Our target was a CheW-like domain-containing protein from Alphaproteobacteria: MTQRAPQSDLPDSIHGYEESLDYVTIMIGEQMLGLPIGRVHDVFIANRITRVPRAPSEIVGLLNLRGRVVTAICLRKRLGRSVVEAADCNEKLELTAVGIDHEGEAYALIVDAVGEVMRLDRSTLETLPAHLDRSWSALATGVHRLDDRLLVVLDMDAVLKIDLPVAA

We started from this nanobody, numbered sequentially along its chain: EVQLVESGGGLVKPGGSLRLSCAASGFTIILYDLFWFRQAPGKEREFVSAIDPFGDTEYADSVKGRFTISRDNAKNSLYLQMNSLRAEDTAVYYCVTERTTPWKTEDYWGQGTLVTVSS

Predicted starting complex, target first:
């Protein structure tokens, strides 16, 4: 690795908030979701996904990212949204993806859109509203209230337990 | 193929203004720290400004109050607004991106755009 010229000019922390929560925002339908930024390692357009026969429906397939095999997961299907309402992740040539790491394995989470990076105060994190679908509530840890909508915070570990033998 | 293409440089009189742009292609800048560096003839490259994914900024003392860095993730672009330009701002300006992932650290540099400040 080349010596980082920016390291001498960028402080270790541009700000000192120790009680902040940092997210990459994504969309599934009209719902805004927050992914903890420490779990997100890339945002990219996925293509050339190789389907895996007899995999759970949430698995779009495998892709090659710079020589590594990455499992692509359709977040819409993982959350239990209707296949008819969503464009099938397997029918698109190019998919918006968020690269994540879990227990040393690389995954790509297929999402409808990626928004921005957002820093929110931990004190504004609230429990999930009662009207959320129970399948969603198993995959989320809380919400933040924004000016015009809720940001639903995903439990990344729960989302990635697709490989467990659970009656999905 | 990853590219950073700077534009907006040119000849300007002292006290004038320029706006530099940097368009990224082949990757998405949203998670990257973004930088402007410059190099005057016969000198080492020096830091000018930085903006992180959250929008927090830093500036070299020599440009504070005169230069403003910004990012537009939707356009995959980085900008530098340069006001109150001085002769010592004459340099080639480089757009730089940097990101560390568990897989590797990546930094990308543009080809540079020349800014000349003279009477």
């Amino acid at each position: 690795m080349t010596q980082r010229a920016p390291q001498s000019d960028l402080p270790d922390s541009i700000h000192g908030y120790e009680e902040s929560l940092d997210y990459v925002t994504i969309m599934i339908g009209e719902q805004m979701l927050g992914l903890p930024i420490g779990r997100v390692h890339d945002v990219f357009i996925a293509n050339r996904i190789t389907r895996v026969p007899r995999a759970p429906s949430e698995i779009v397939g495998l892709l090659n990212l710079r020589g590594r095999v990455v499992t692509a997961i359709c977040l819409r299907k993982r959350l239990g949204r209707s296949v008819v309402e969503a464009a099938d992740c397997n029918e698109k040539l190019e998919l918006t993806a968020v690269g994540i790491d879990h227990e040393g394995e690389a995954y790509a989470l297929i999402v409808d859109a990626v928004g921005e990076v957002m820093r929110l105060d931990r004190s504004t994190l609230e429990t999930l509203p009662a009207h959320l679908d129970r399948s969603w509530s198993a995959l989320a840890t809380g919400v933040h209230r924004l000016d015009d909508r809720l940001l639903v915070v995903l439990d990344m570990d729960a989302v990635l337990k697709i490989d467990l033998p659970v009656a999905a | 193929e990853v590219q950073l293409v700077e534009s907006g440089g040119g000849l300007v009189k002292p006290g004038g203004s320029l706006r530099l742009s940097c368009a990224a292609s082949g990757f998405t800048i949203i998670l990257y720290d973004l930088f402007w560096f410059r190099q005057a003839p016969g000198k080492e490259r020096e830091f000018v400004s930085a903006i992180d994914p959250f929008g927090d900024t830093e500036y070299a003392d020599s440009v504070k109050g005169r230069f403003t860095i910004s990012r537009d993730n939707a356009k995959n672009s980085l900008y530098l607004q340069m006001n109150s330009l001085r002769a010592e701002d004459t340099a080639v300006y480089y757009c730089v991106t940097e990101r560390t992932t568990p897989w590797k650290t990546e930094d990308y540099w543009g080809q540079g755009t020349l800014v000349t400040v003279s009477s």

Every structure and binding outcome here was computed rather than measured.

## Variant 1: F35E

We began in the binder's CDR1, where F35 rested against target L10. With glutamate there, the nanobody was predicted to bind more tightly, and it became the working design. E35 only grazed target R4, but the binder shifted, and its W103 gained packing against target V70 and G99 and a hydrogen bond to D101. The benefit was probably indirect.

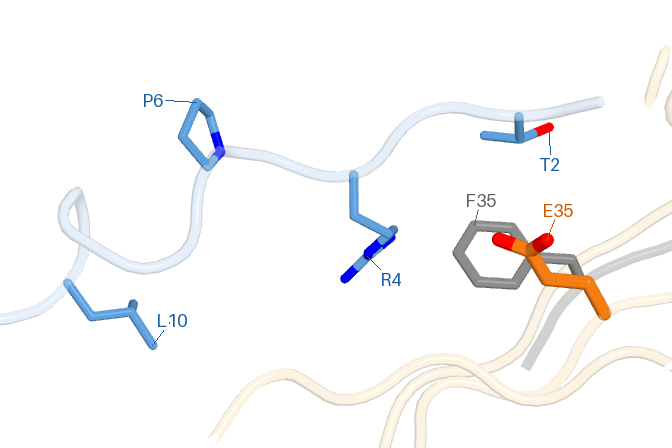
F35E near target R4, P6 and L10, with the old side chain gray, the new one orange and target residues blue. The close-ups each come from a single predicted structure, whose polar contacts are dashed; only those that persist from model to model count as bonds in the text.

## Variant 2: D33S

Nearby, binder D33 formed a salt bridge with target R4. Serine was predicted to weaken binding. It found no lasting partner, and binder T101 and W103 left target H41. Losing the charge pair may have unsettled CDR3.

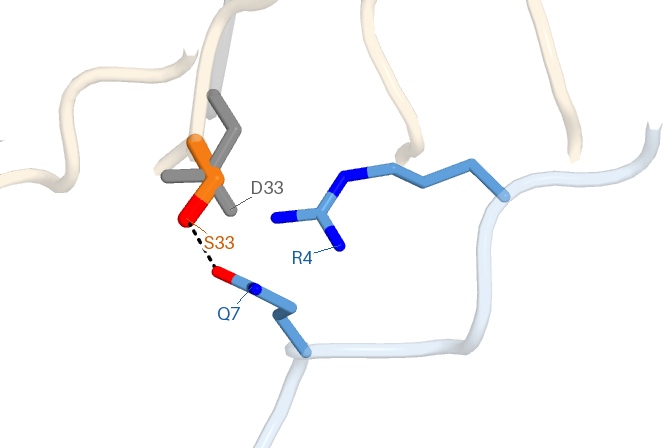
D33S with target R4 and Q7.

## Variant 3: G26Y+D33P+F54M

Binder G26 skimmed target R66, D33 paired with R4, and F54 in CDR2 lay across target D22, V117, M118 and R119. This combination ranked far lower. Neither Y26 nor P33 held a contact, M54 kept only V117 and R119, and the binder moved, taking its W103 off target V70 and G99. We could not blame any single change.

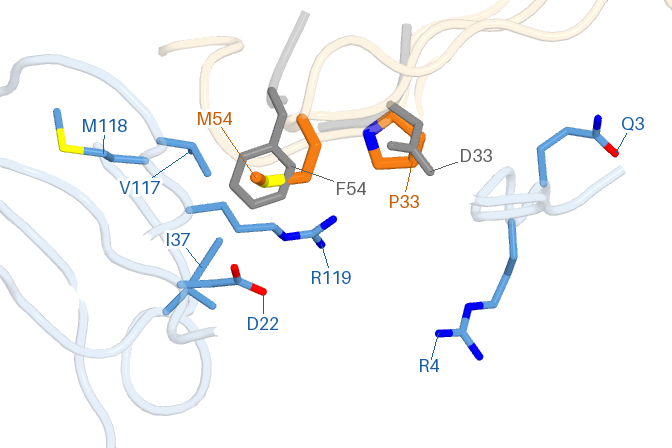
F54M and D33P with target R4, D22, V117, M118 and R119.

## Variant 4: I30Y+F54D+W103L

Binder I30 touched target V43, E116 and V117, beside the patch under F54. In CDR3, W103 sat among target residues including L65, V70 and I100, hydrogen-bonded to D101. The modelled interaction got far weaker. The binder could not be placed reliably, so there were no new contacts to explain why.

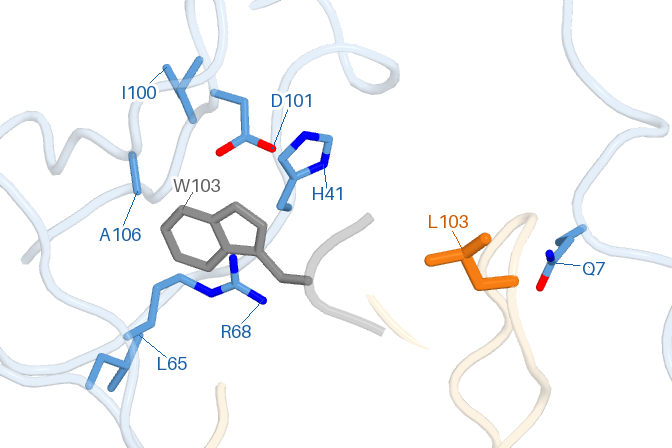
W103L laid onto the earlier pose, with target H41, L65, R68, I100 and D101.

## Variant 5: L31Q+D33Y

Back in CDR1, L31 nestled against target I37, V40 and V43, while D33 held its salt bridge. Replacing both was expected to hurt badly. No dependable pose emerged, although burying a polar glutamine and giving up a charge pair were both plausible costs.

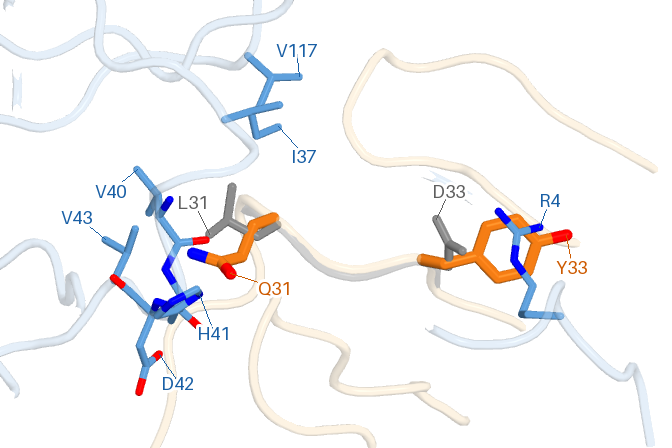
L31Q and D33Y laid onto the earlier pose, with target R4, I37, V40 and V43.

## Variant 6: I30L+G55R

Binder I30 lay against target V43, E116 and V117, whereas G55 in CDR2 had no regular partner. The pair ranked higher and was carried forward. L30 kept E116 and V117, and R55 formed a salt bridge with E116. Placing a positive charge by that acidic side chain was a likely benefit, though neither change was tested alone.

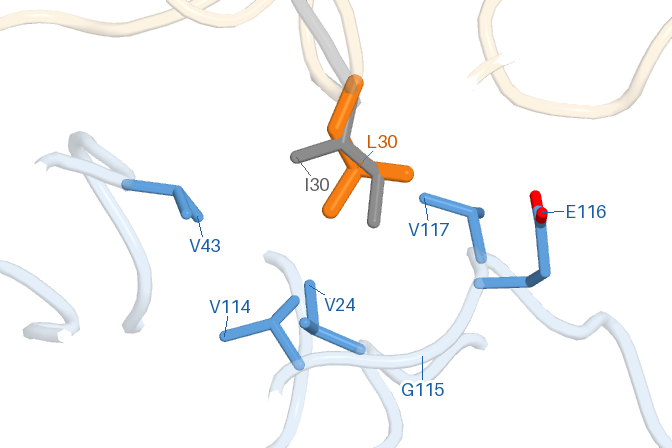
I30L with target V43, E116 and V117.

## Variant 7: T101K+P102D+W103P

In CDR3, T101 brushed target H41, P102 leaned on it, and W103 occupied its broad site around target V70. Predicted binding stayed about the same. Yet the binder shifted, K101 scarcely reached target I37, and D102 and P103 held nothing. A repulsion between binder K104 and target R66 disappeared, but the contacts did not really explain how losing tryptophan was tolerated. The working design stood.

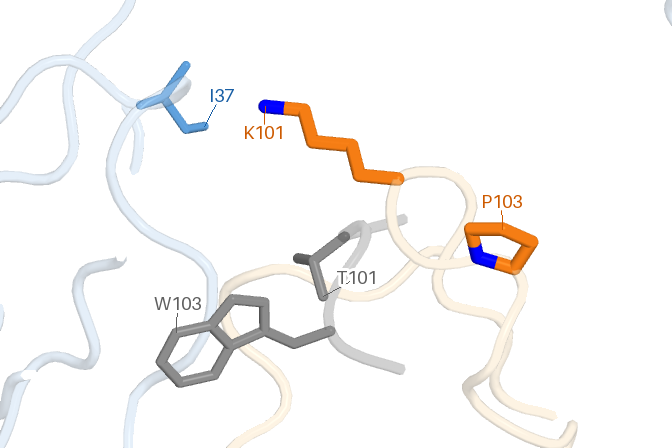
W103P and T101K near target I37, with the old binder laid onto the new pose.

## Variant 8: P102L

Here the binder's proline against target H41 was changed alone. The variant was predicted to bind more weakly. Leucine made only glancing contact with target H41, R68 and D101, suggesting that it sat less snugly than the proline ring.

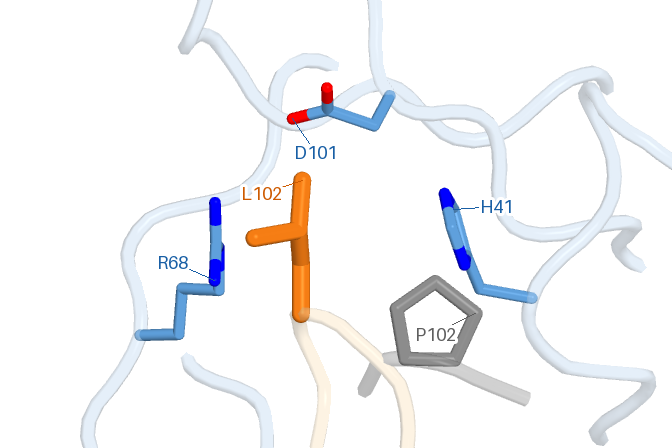
P102L with target H41, R68 and D101.

## Variant 9: T28L+T101N+K104E

T28 in CDR1 touched target V43, and binder T101 just reached H41. Binder K104 paired with target D42 but also lay against the positively charged R66. The modelled interaction got stronger, giving us a new working design.

In a shifted pose, L28 spread across target V43, F44 and I45, N101 hydrogen-bonded to D42, and E104 formed a salt bridge with R66. Wider hydrophobic coverage and better polar matching could both have contributed.

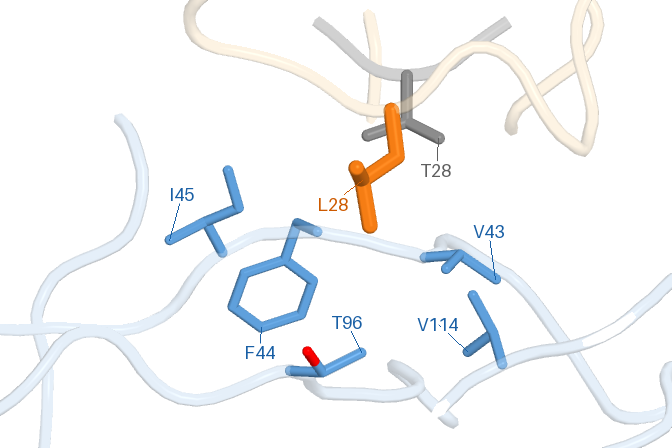
T28L with target V43, F44 and I45.

## Variant 10: P102H

Binder P102 still rested on target H41. With histidine, the design ranked about level, and proline stayed. H102 packed against target H41 and D42 and hydrogen-bonded to the H41 backbone, while binder N101 lost its packing on D42. Perhaps gain and loss cancelled.

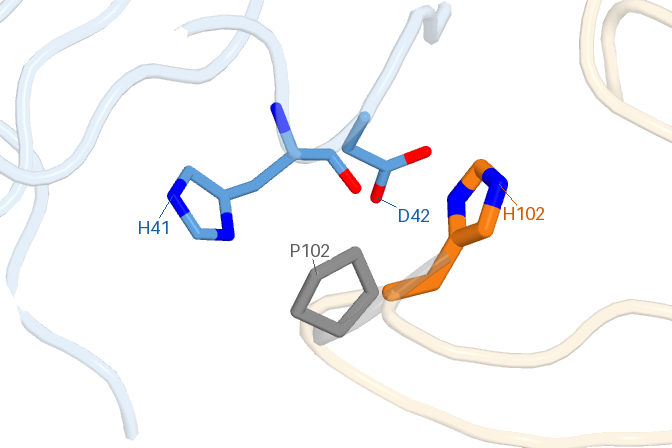
P102H with target H41 and D42.

## Variant 11: P53V+F54W+W103T

Binder P53 touched target V117, F54 covered D22, V117 and R119, and the site around binder W103 now included target F44. These changes were predicted to weaken binding greatly. V53 and W54 preserved the CDR2 contacts, but T103 held nothing, the pose moved, and neighbouring CDR3 residues lost contacts with target H41, D42 and R66. That pointed toward W103T without isolating it.

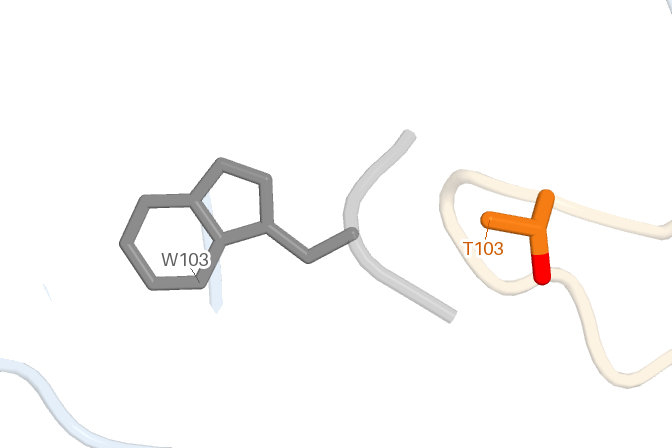
W103T, with the old binder laid onto the new pose and no target residue close enough to draw.

## Variant 12: L30D+L31F+P102E

Binder L30 lay against target V43, V114, E116 and V117, L31 against D42 and V43, and P102 against H41. The result ranked far lower. Although F31 reached more of the target, D30 traded its packing for a position near the negative E116, and E102 approached target D101. Placing acids beside acids probably hurt.

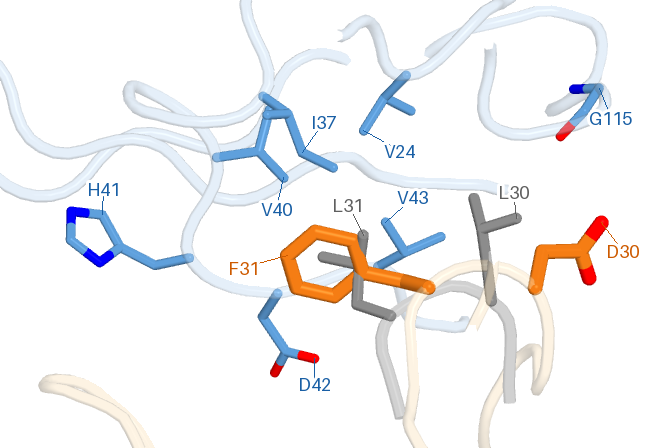
L31F and L30D with target V24, I37, V40, D42 and V43.

## Variant 13: L28T

Binder L28, spanning target V43, F44 and I45, went back to threonine. The reversal was expected to hurt. T28 touched only V43, adding a hydrogen bond to its backbone, and in the shifted pose binder L30 lost target V43 and V114. The new bond apparently could not replace leucine's hydrophobic reach.

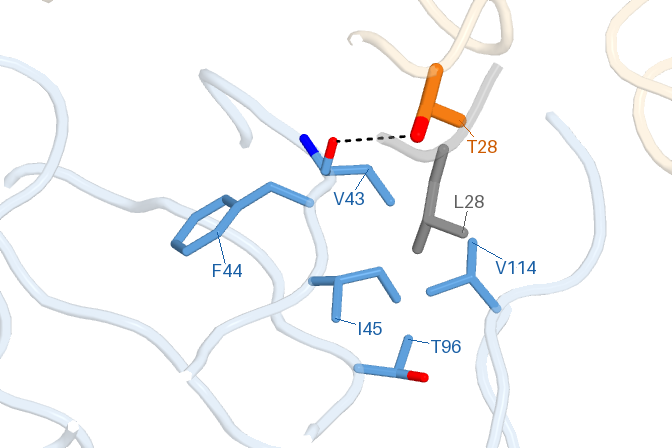
L28T with target V43, F44, I45 and V114.

## Variant 14: L28A

The same leucine on the target's V43 to I45 strand was next trimmed to alanine. The modelled interaction got weaker. A28 reached only V43, and binder L30 and W103 also lost some packing. Since alanine is nonpolar too, size seemed to matter here.

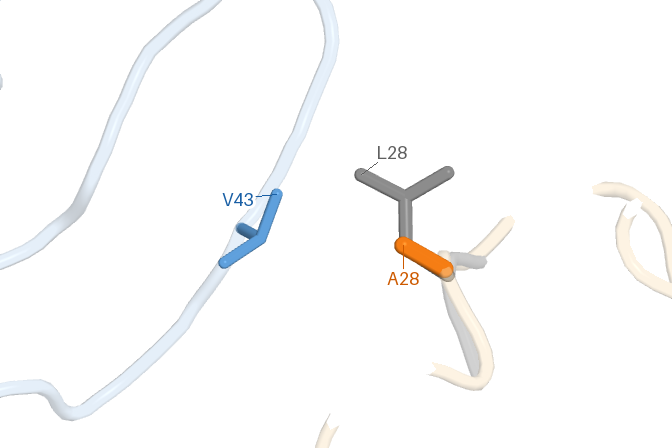
L28A near target V43, with the old binder laid onto the new pose.

## Variant 15: E104D

Binder E104 formed the salt bridge with target R66. Shortening it left predicted binding essentially unchanged, and glutamate was retained. D104 still touched R66 without the bridge, so that bond itself seemed to contribute little.

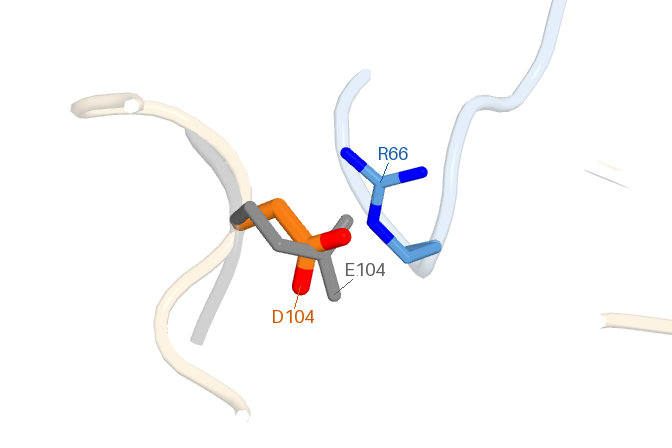
E104D with target R66.

## Variant 16: L28S+L31F+E104W

Binder L28 covered target V43 to I45, L31 touched D42 and V43, and E104 paired with R66. This variant was predicted to bind more weakly. The pose shifted, F31 spread over more hydrophobic surface, and W104 met target D42, L65 and R66, but S28 kept only V43. The result echoed the other small residues at position 28, though the accompanying changes left the cause open.

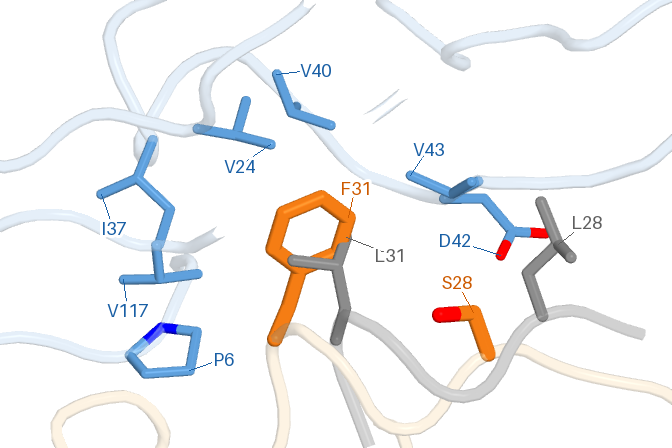
L31F and L28S with target V24, I37, V40, V43 and V117.

## What the predictions favored

The best design was variant 9, carrying T28L+I30L+F35E+G55R+T101N+K104E. It ranked far higher than the start, and its interface was predicted with confidence.

Here was its sequence: EVQLVESGGGLVKPGGSLRLSCAASGFLILLYDLEWFRQAPGKEREFVSAIDPFRDTEYADSVKGRFTISRDNAKNSLYLQMNSLRAEDTAVYYCVTERTNPWETEDYWGQGTLVTVSS

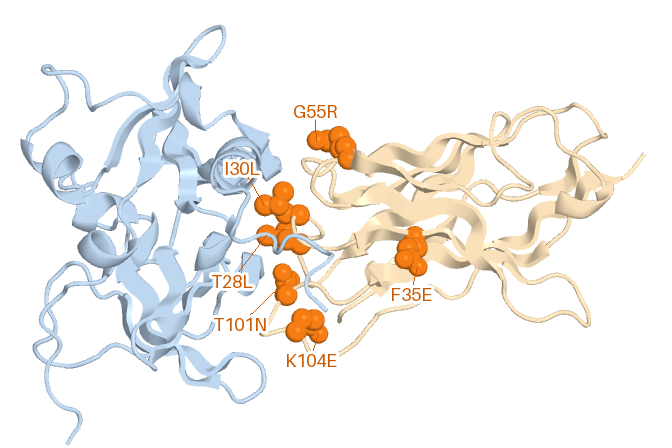
The final complex, with the target pale blue, the binder pale orange and side chains that differ from the start as orange spheres.

So what did this target want? The predictions favored hydrophobic cover for its strands around V43 and V117, supplied by binder L28, L30, L31, P53 and F54. The clearest case was position 28, where leucine outranked both threonine and alanine. In CDR3, W103 made the broadest contact, combining a large ring with a hydrogen bond to target D101, although one combination lost it at no evident cost. Binder position 102 accepted proline or histidine better than leucine.

Around that core, the predictions favored complementary polar groups: binder R55 and N73 at target E116, N101 at D42, and either acid at position 104 facing R66. Acids also suited binder positions 33 and 35, the latter probably through the pose. The things to avoid were small residues at binder position 28 and the loss of D33, along with, on less direct evidence, acids beside target E116 or D101 and replacing binder F54 and W103 together.